Designing a nanobody against a cyanobacterial FHA domain

The starting design is a 123-residue nanobody that rests its three CDR loops and part of its framework against the strands and loops of an FHA domain-containing protein from Cyanophyceae.

Target sequence: MSQPTQPDSVTQLQAHQPRLVHVRTGTVVQIPRHQNVLLMGKPNDHLPPDINVAVFPDADVVSRIHARLVVQDAQLAIEDMGSTNGTYVNGQRLRPGERCSLQVGDWIALGKEDKVTFLLQQE

Starting nanobody: QVQLVETGGGLVQAGGSLRLSCVASGGTSSIATMGWFRQAPGKERDFVAGILKSSTITYYQDSVKGRFTISRDNAKNTVYLQMNSLKPEDTAVYYCKARTRITDGYARERAVWGRGTLVTVSS

Predicted complex (target, then binder):
Amino acid sequence: MSQPTQPDSVTQLQAHQPRLVHVRTGTVVQIPRHQNVLLMGKPNDHLPPDINVAVFPDADVVSRIHARLVVQDAQLAIEDMGSTNGTYVNGQRLRPGERCSLQVGDWIALGKEDKVTFLLQQE
Amino acid sequence: QVQLVETGGGLVQAGGSLRLSCVASGGTSSIATMGWFRQAPGKERDFVAGILKSSTITYYQDSVKGRFTISRDNAKNTVYLQMNSLKPEDTAVYYCKARTRITDGYARERAVWGRGTLVTVSS
Repeated sequence: MSQPTQPDSVTQLQAHQPRLVHVRTGTVVQIPRHQNVLLMGKPNDHLPPDINVAVFPDADVVSRIHARLVVQDAQLAIEDMGSTNGTYVNGQRLRPGERCSLQVGDWIALGKEDKVTFLLQQE
Repeated sequence: QVQLVETGGGLVQAGGSLRLSCVASGGTSSIATMGWFRQAPGKERDFVAGILKSSTITYYQDSVKGRFTISRDNAKNTVYLQMNSLKPEDTAVYYCKARTRITDGYARERAVWGRGTLVTVSS
């Protein structure tokens, strides 16, 4: 039934629903397959985020418009949107404009000191 | 090229313990995270445990929480999985996975897998 995970390949999302797990609380955030872009951040007066991180501890390190998840061709990627404290994948900060492909088991931190950290999983 | 070798698998009675080791070699300075996955016969490969940044953050699948402990020895480029209170449903091939990052305008996470080590838990 299952196959070994492909080396160096991006995550295949068509067969399984992707999800983010907030590692400190265990809270699951689903990633809908039908949306191509999901904004991550905190509420503001104009455009609420698709993934509201204000509900998690230490969210003060997260910008209102922090990052976006991009879903295209069964590929999941993340991009920093000019956040104050940065977006980190597997402990490395993304550069401005850098789009980083994600795989199951990758760690995503919004802001400094790993205070708001998710693990990418599939159902 | 990074290579991973798992050791420590074997046959153990339910309630017993095993300690798995994953030794990394070849270009190890580029490794960002390491983790453990497992695959039971006829099943998909599932996440078991992961560790970020020198064991400051760990995450465990719910079914192993409290029984398994992931740890890391940076000087030896080795990650361990201490497995206690083993159950027959823990029977699987256990794989070590490492992530390395290539930054070249797109942040590309490379995955390296070990060959696996078999754990069989008898009732």

Numbering is sequential along each chain and follows no antibody scheme. CDR1 sits by target N90, CDR2 covers the surface around target W107, and CDR3 runs along the target from Q92 to D106. All structures here are computed, and each substitution's effect is inferred from how a model rates the interface, with nothing measured. Each trial is compared with the parent, the best design so far.

Binder Y59, in CDR2, lies against target V21, V23, W107 and L119. What does Y59R do? Predicted affinity is far lower, and the model cannot place the variant reliably. These target side chains form a hydrophobic patch, which probably suits an aromatic ring much better than a flexible, charged arginine. Tyrosine stays.

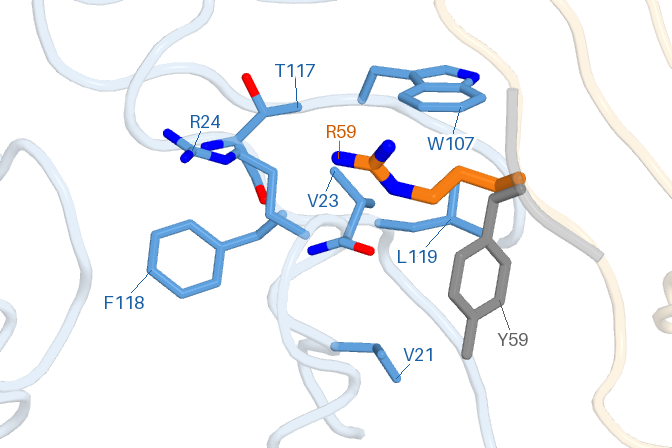
Y59R laid onto the parent's pose near target V21, V23, W107 and L119, with the old side chain gray, the new one orange and target residues blue. These views use one predicted model apiece and draw its polar contacts as dashes; the text follows the consensus of the predictions, so the two can differ.

Binder T103, in CDR3, only grazes target R95. How does T103D fare? It ranks far worse, with no dependable pose, and is dropped. Aspartate might seem a good partner for arginine, but target E98 is also close, so repulsion is one possibility. The parent's faint contact does not explain so large an effect.

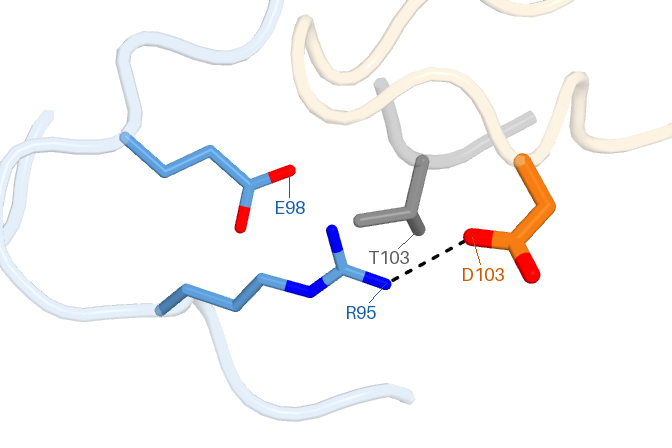
T103D beside target R95 and E98.

In CDR1, binder A32 touches target N90. What follows from A32L? The result is a large predicted gain, and this variant becomes the parent. Leucine keeps the N90 contact and reaches target Q92. Elsewhere, binder F47 picks up target G105, and binder E109 comes near the like-charged target D106. The longer side chain likely fills space that alanine leaves empty, since even polar residues offer surfaces to pack against.

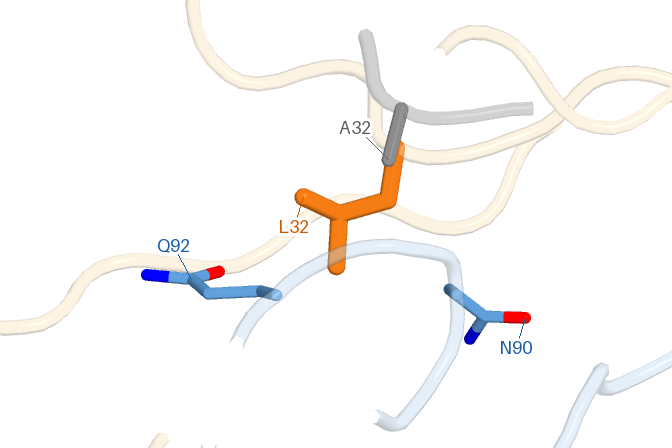
A32L with target N90 and Q92.

Binder I57, in CDR2, contacts target W107 and D114. Does the isomer swap I57L matter? Predicted binding is improved, and leucine is carried forward. It retains both neighbors and adds target T117. Moving the branch farther from the backbone apparently gives a better fit with the same hydrophobic character.

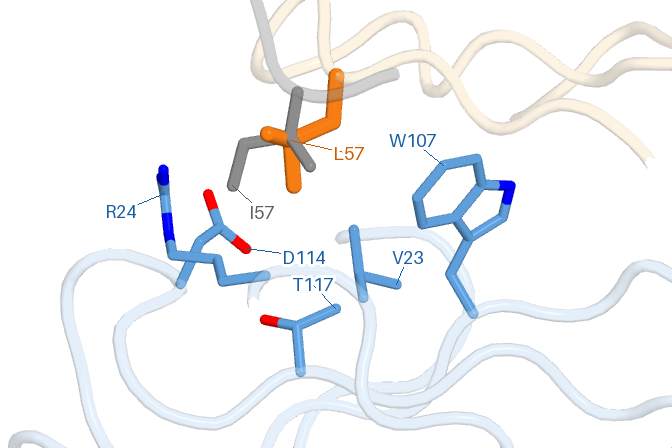
I57L among target W107, D114 and T117.

Back in CDR1, binder T33 sits against target N90 and W107. What happens with T33N? The variant ranks about level with the parent and is not kept. Asparagine hydrogen-bonds to N90 and still touches W107. The bond may merely offset the lost packing on N90 and the cost of shedding water.

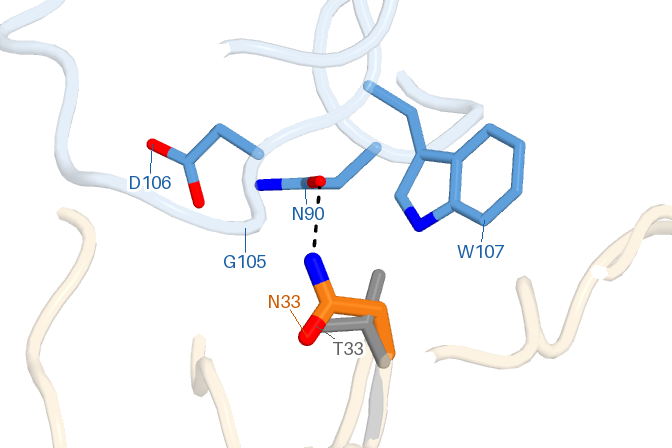
T33N next to target N90 and W107.

Binder L57 touches target W107, D114 and T117, while binder Y59 covers target V21, V23, W107 and L119. What is the effect of L57P/Y59R? The pair is predicted to destabilize the complex greatly, leaves no trustworthy pose and is discarded. Y59R alone caused a large predicted loss earlier and could account for this one. Proline may also strain the backbone, but its share cannot be separated.

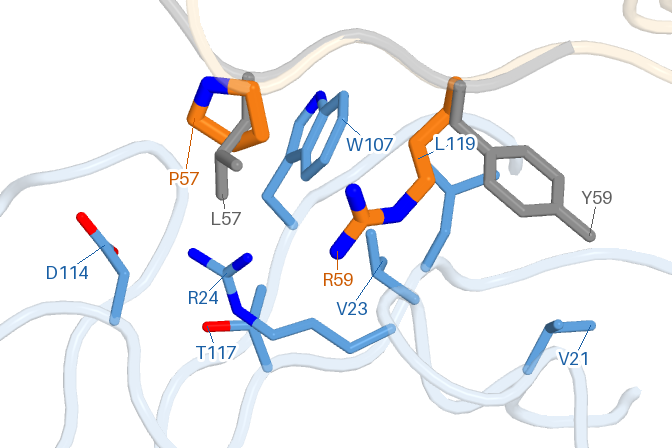
L57P/Y59R laid onto the parent's pose near target V21, V23, W107, D114, T117 and L119.

Binder R110, in CDR3, has no lasting contact with the target. Where does R110A rank? It comes out about the same, so the parent stands. Alanine just brushes target D8, near the start of that chain. The arginine seems to contribute little to the interface.

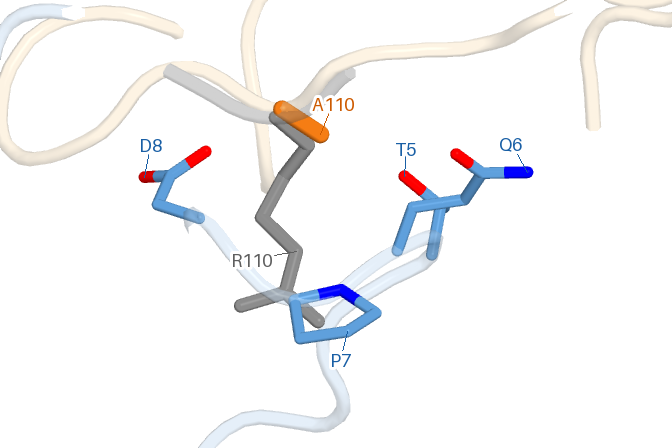
R110A near target P7 and D8.

Binder T33 still rests on target N90 and W107. How does the complex respond to T33K? Predicted binding is sharply reduced, with no reliable placement, and threonine is retained. Given that asparagine is tolerated, lysine is probably too long for this spot, or its charge too costly to bury.

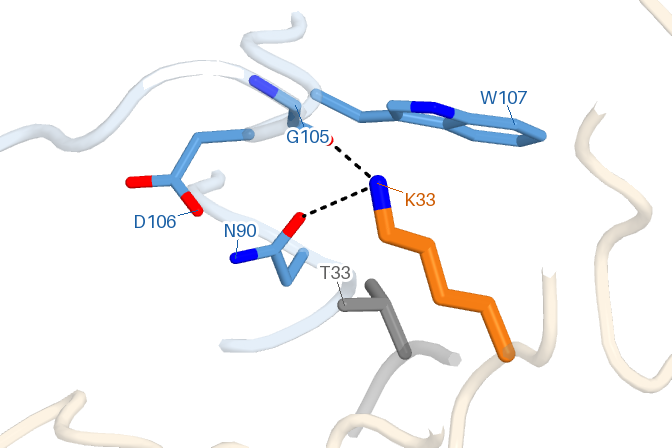
T33K with target N90, D106 and W107.

Binder L32 contacts target N90 and Q92, and binder A107, in CDR3, lies against target E98. What comes of L32Y/A107Y? This is a large predicted loss, and the variant, which the model cannot dock with confidence, is set aside. Either ring could crowd its neighbors, but neither is tested alone, so the cause remains open.

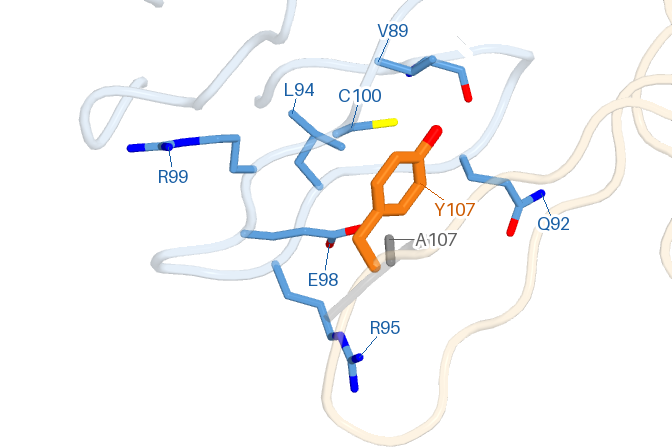
A107Y, from L32Y/A107Y, laid onto the parent's pose near target Q92, L94, E98 and C100.

Binder L57 lies across target W107, D114 and T117. What does L57N change? Predicted affinity is lower, so leucine remains. Asparagine keeps W107 and hydrogen-bonds to D114 but loses T117, while binder S54 gains a hydrogen bond to target E113. The new polar contacts apparently do not repay the lost hydrophobic packing. T117 contact also distinguishes leucine from isoleucine, which supports this reading.

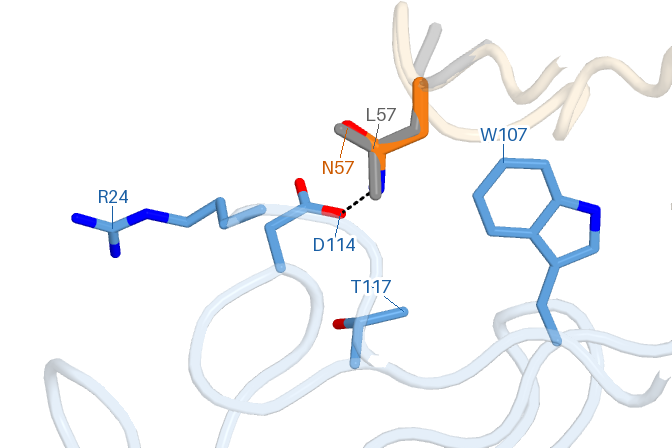
L57N among target W107, D114 and T117.

In the current parent, binder T103 makes no consistent target contact. How does T103Y compare? Predicted binding is essentially unchanged, and the substitution is not adopted. Tyrosine lies against target R95 and E98 and hydrogen-bonds to E98. Meanwhile, binder E109 loses its hydrogen bond to target N90 and trades one acidic neighbor, target D106, for another, E98. These changes may cancel. Room for tyrosine also suggests that size was not aspartate's problem here.

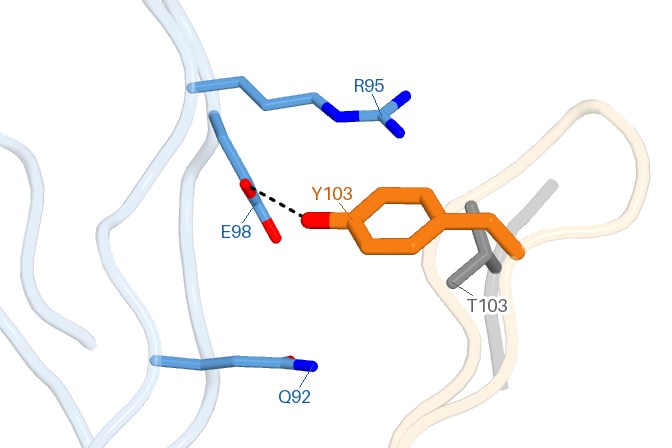
T103Y with target Q92, R95 and E98.

Binder R110 remains without a steady partner on the target. What about R110Q? Predicted affinity hardly moves, and the parent is kept. Glutamine finds no partner either, although binder R99 loses its hydrogen bond to the backbone of target S101 and its packing on target D106. As with alanine, the result suggests that position 110 matters little.

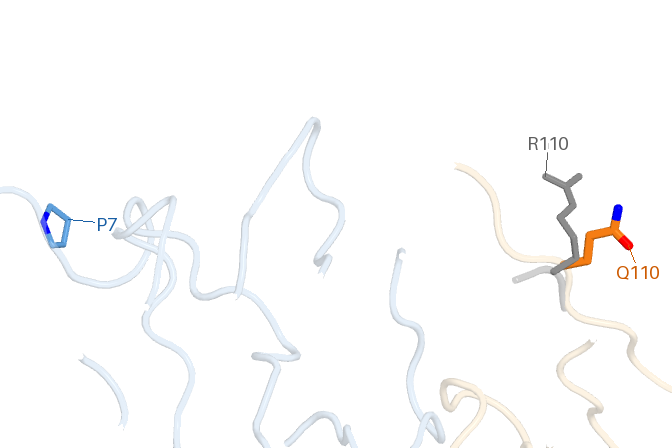
R110Q near target P7.

Binder T33 touches target N90 and W107, and binder Y106, in CDR3, only skims target R95. What does T33S/Y106S bring? The pair is predicted to stabilize the complex and becomes the new parent. Binder S33 touches and hydrogen-bonds to N90 but gives up W107, and binder S106 lightly meets target Q92 and E98. Binder A107 gains a backbone hydrogen bond to Q92 and contact with target L94. Smaller side chains may let the loops settle closer, though neither substitution can be credited alone. Asparagine at 33 also bonded to N90, without a predicted gain.

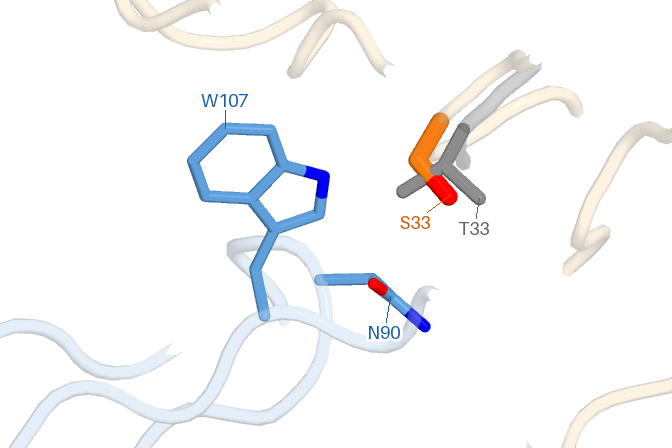
T33S, from T33S/Y106S, beside target N90 and W107.

Binder R99, in CDR3, forms a salt bridge with target D106, lies against it and target Q103, and hydrogen-bonds to the backbone of target S101. What is the result of R99Y? It ranks about the same and is not carried forward. The pose shifts, with tyrosine against target Q103 and G105 and bonded to the backbone of target V104. Binder I102 gains a backbone hydrogen bond to target Q92 and contact with target C100, while binder S33, K97 and G105 each lose a hydrogen bond. The rearranged contacts seem to compensate for the missing salt bridge.

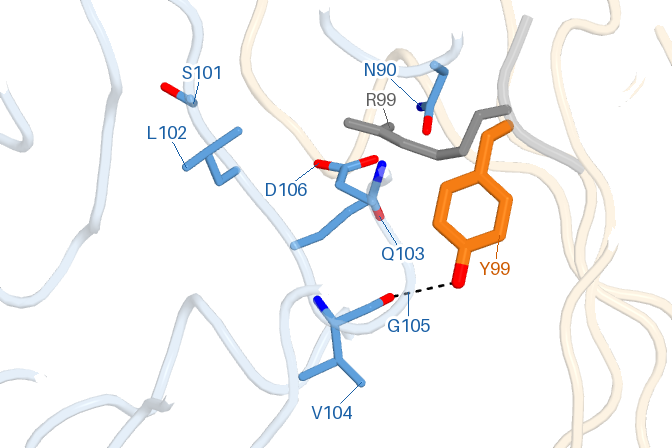
R99Y with target S101, Q103, V104, G105 and D106.

Binder E109, in CDR3, hydrogen-bonds to target N90, touches it and target C100, and sits near the like-charged target D106. How does E109F turn out? There is no clear predicted gain or loss, and glutamate stays. Phenylalanine lies against target V89, N90, Q92 and C100, and binder A107 also reaches C100. However, binder S33 loses its packing on N90, and binder R99 loses its S101 bond and D106 packing. Added packing and relief from repulsion plausibly balance the lost contacts.

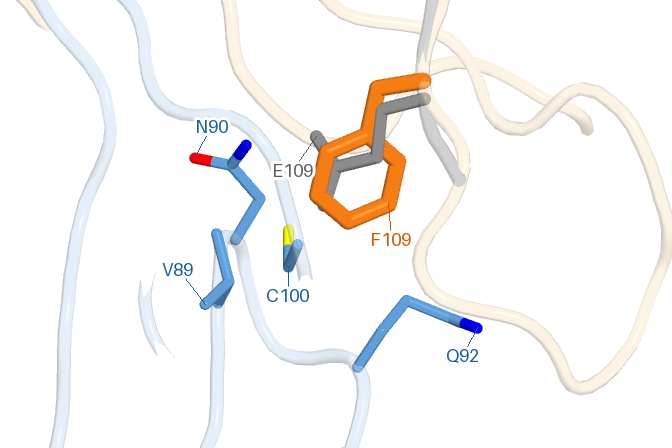
E109F among target V89, N90, Q92 and C100.

The best design carries A32L/T33S/I57L/Y106S. It ranks far better than the start, and its interface is predicted with confidence.

Final nanobody: QVQLVETGGGLVQAGGSLRLSCVASGGTSSILSMGWFRQAPGKERDFVAGILKSSTLTYYQDSVKGRFTISRDNAKNTVYLQMNSLKPEDTAVYYCKARTRITDGSARERAVWGRGTLVTVSS

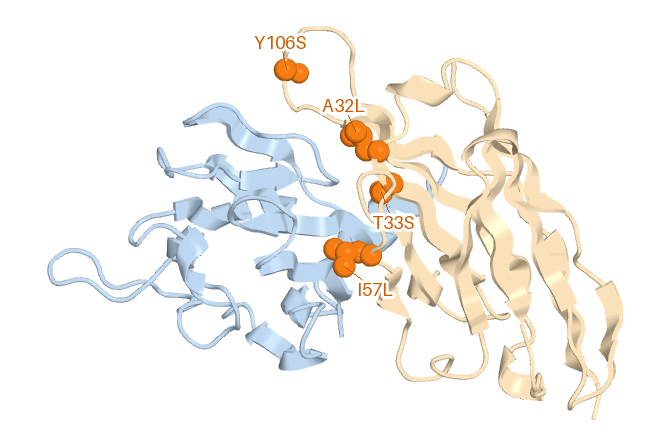
The whole final complex, with the target pale blue, the binder pale orange and side chains that differ from the start as orange spheres.

Against this target, the predictions favor well-fitted hydrophobic packing: binder Y59 over target V21, V23, W107 and L119, binder L57 reaching target T117, and binder L32 against target N90 and Q92. They favor a small, neutral side chain at binder position 33, with the best result from serines at both 33 and 106, alongside a CDR3 backbone that bonds to target Q92, R95 and E98. Binder F37, E44, F47, L52 and K97 also contact the target, but their importance is untested. Binder positions 99 and 109 accept either their charged residues or the aromatic ones tried, and 110 appears permissive.

The predictions disfavor arginine at binder position 59, lysine at 33, aspartate at 103, asparagine at 57, and tyrosines at 32 and 107 together. An added hydrogen bond does not by itself raise predicted affinity, particularly when packing is given up to make it.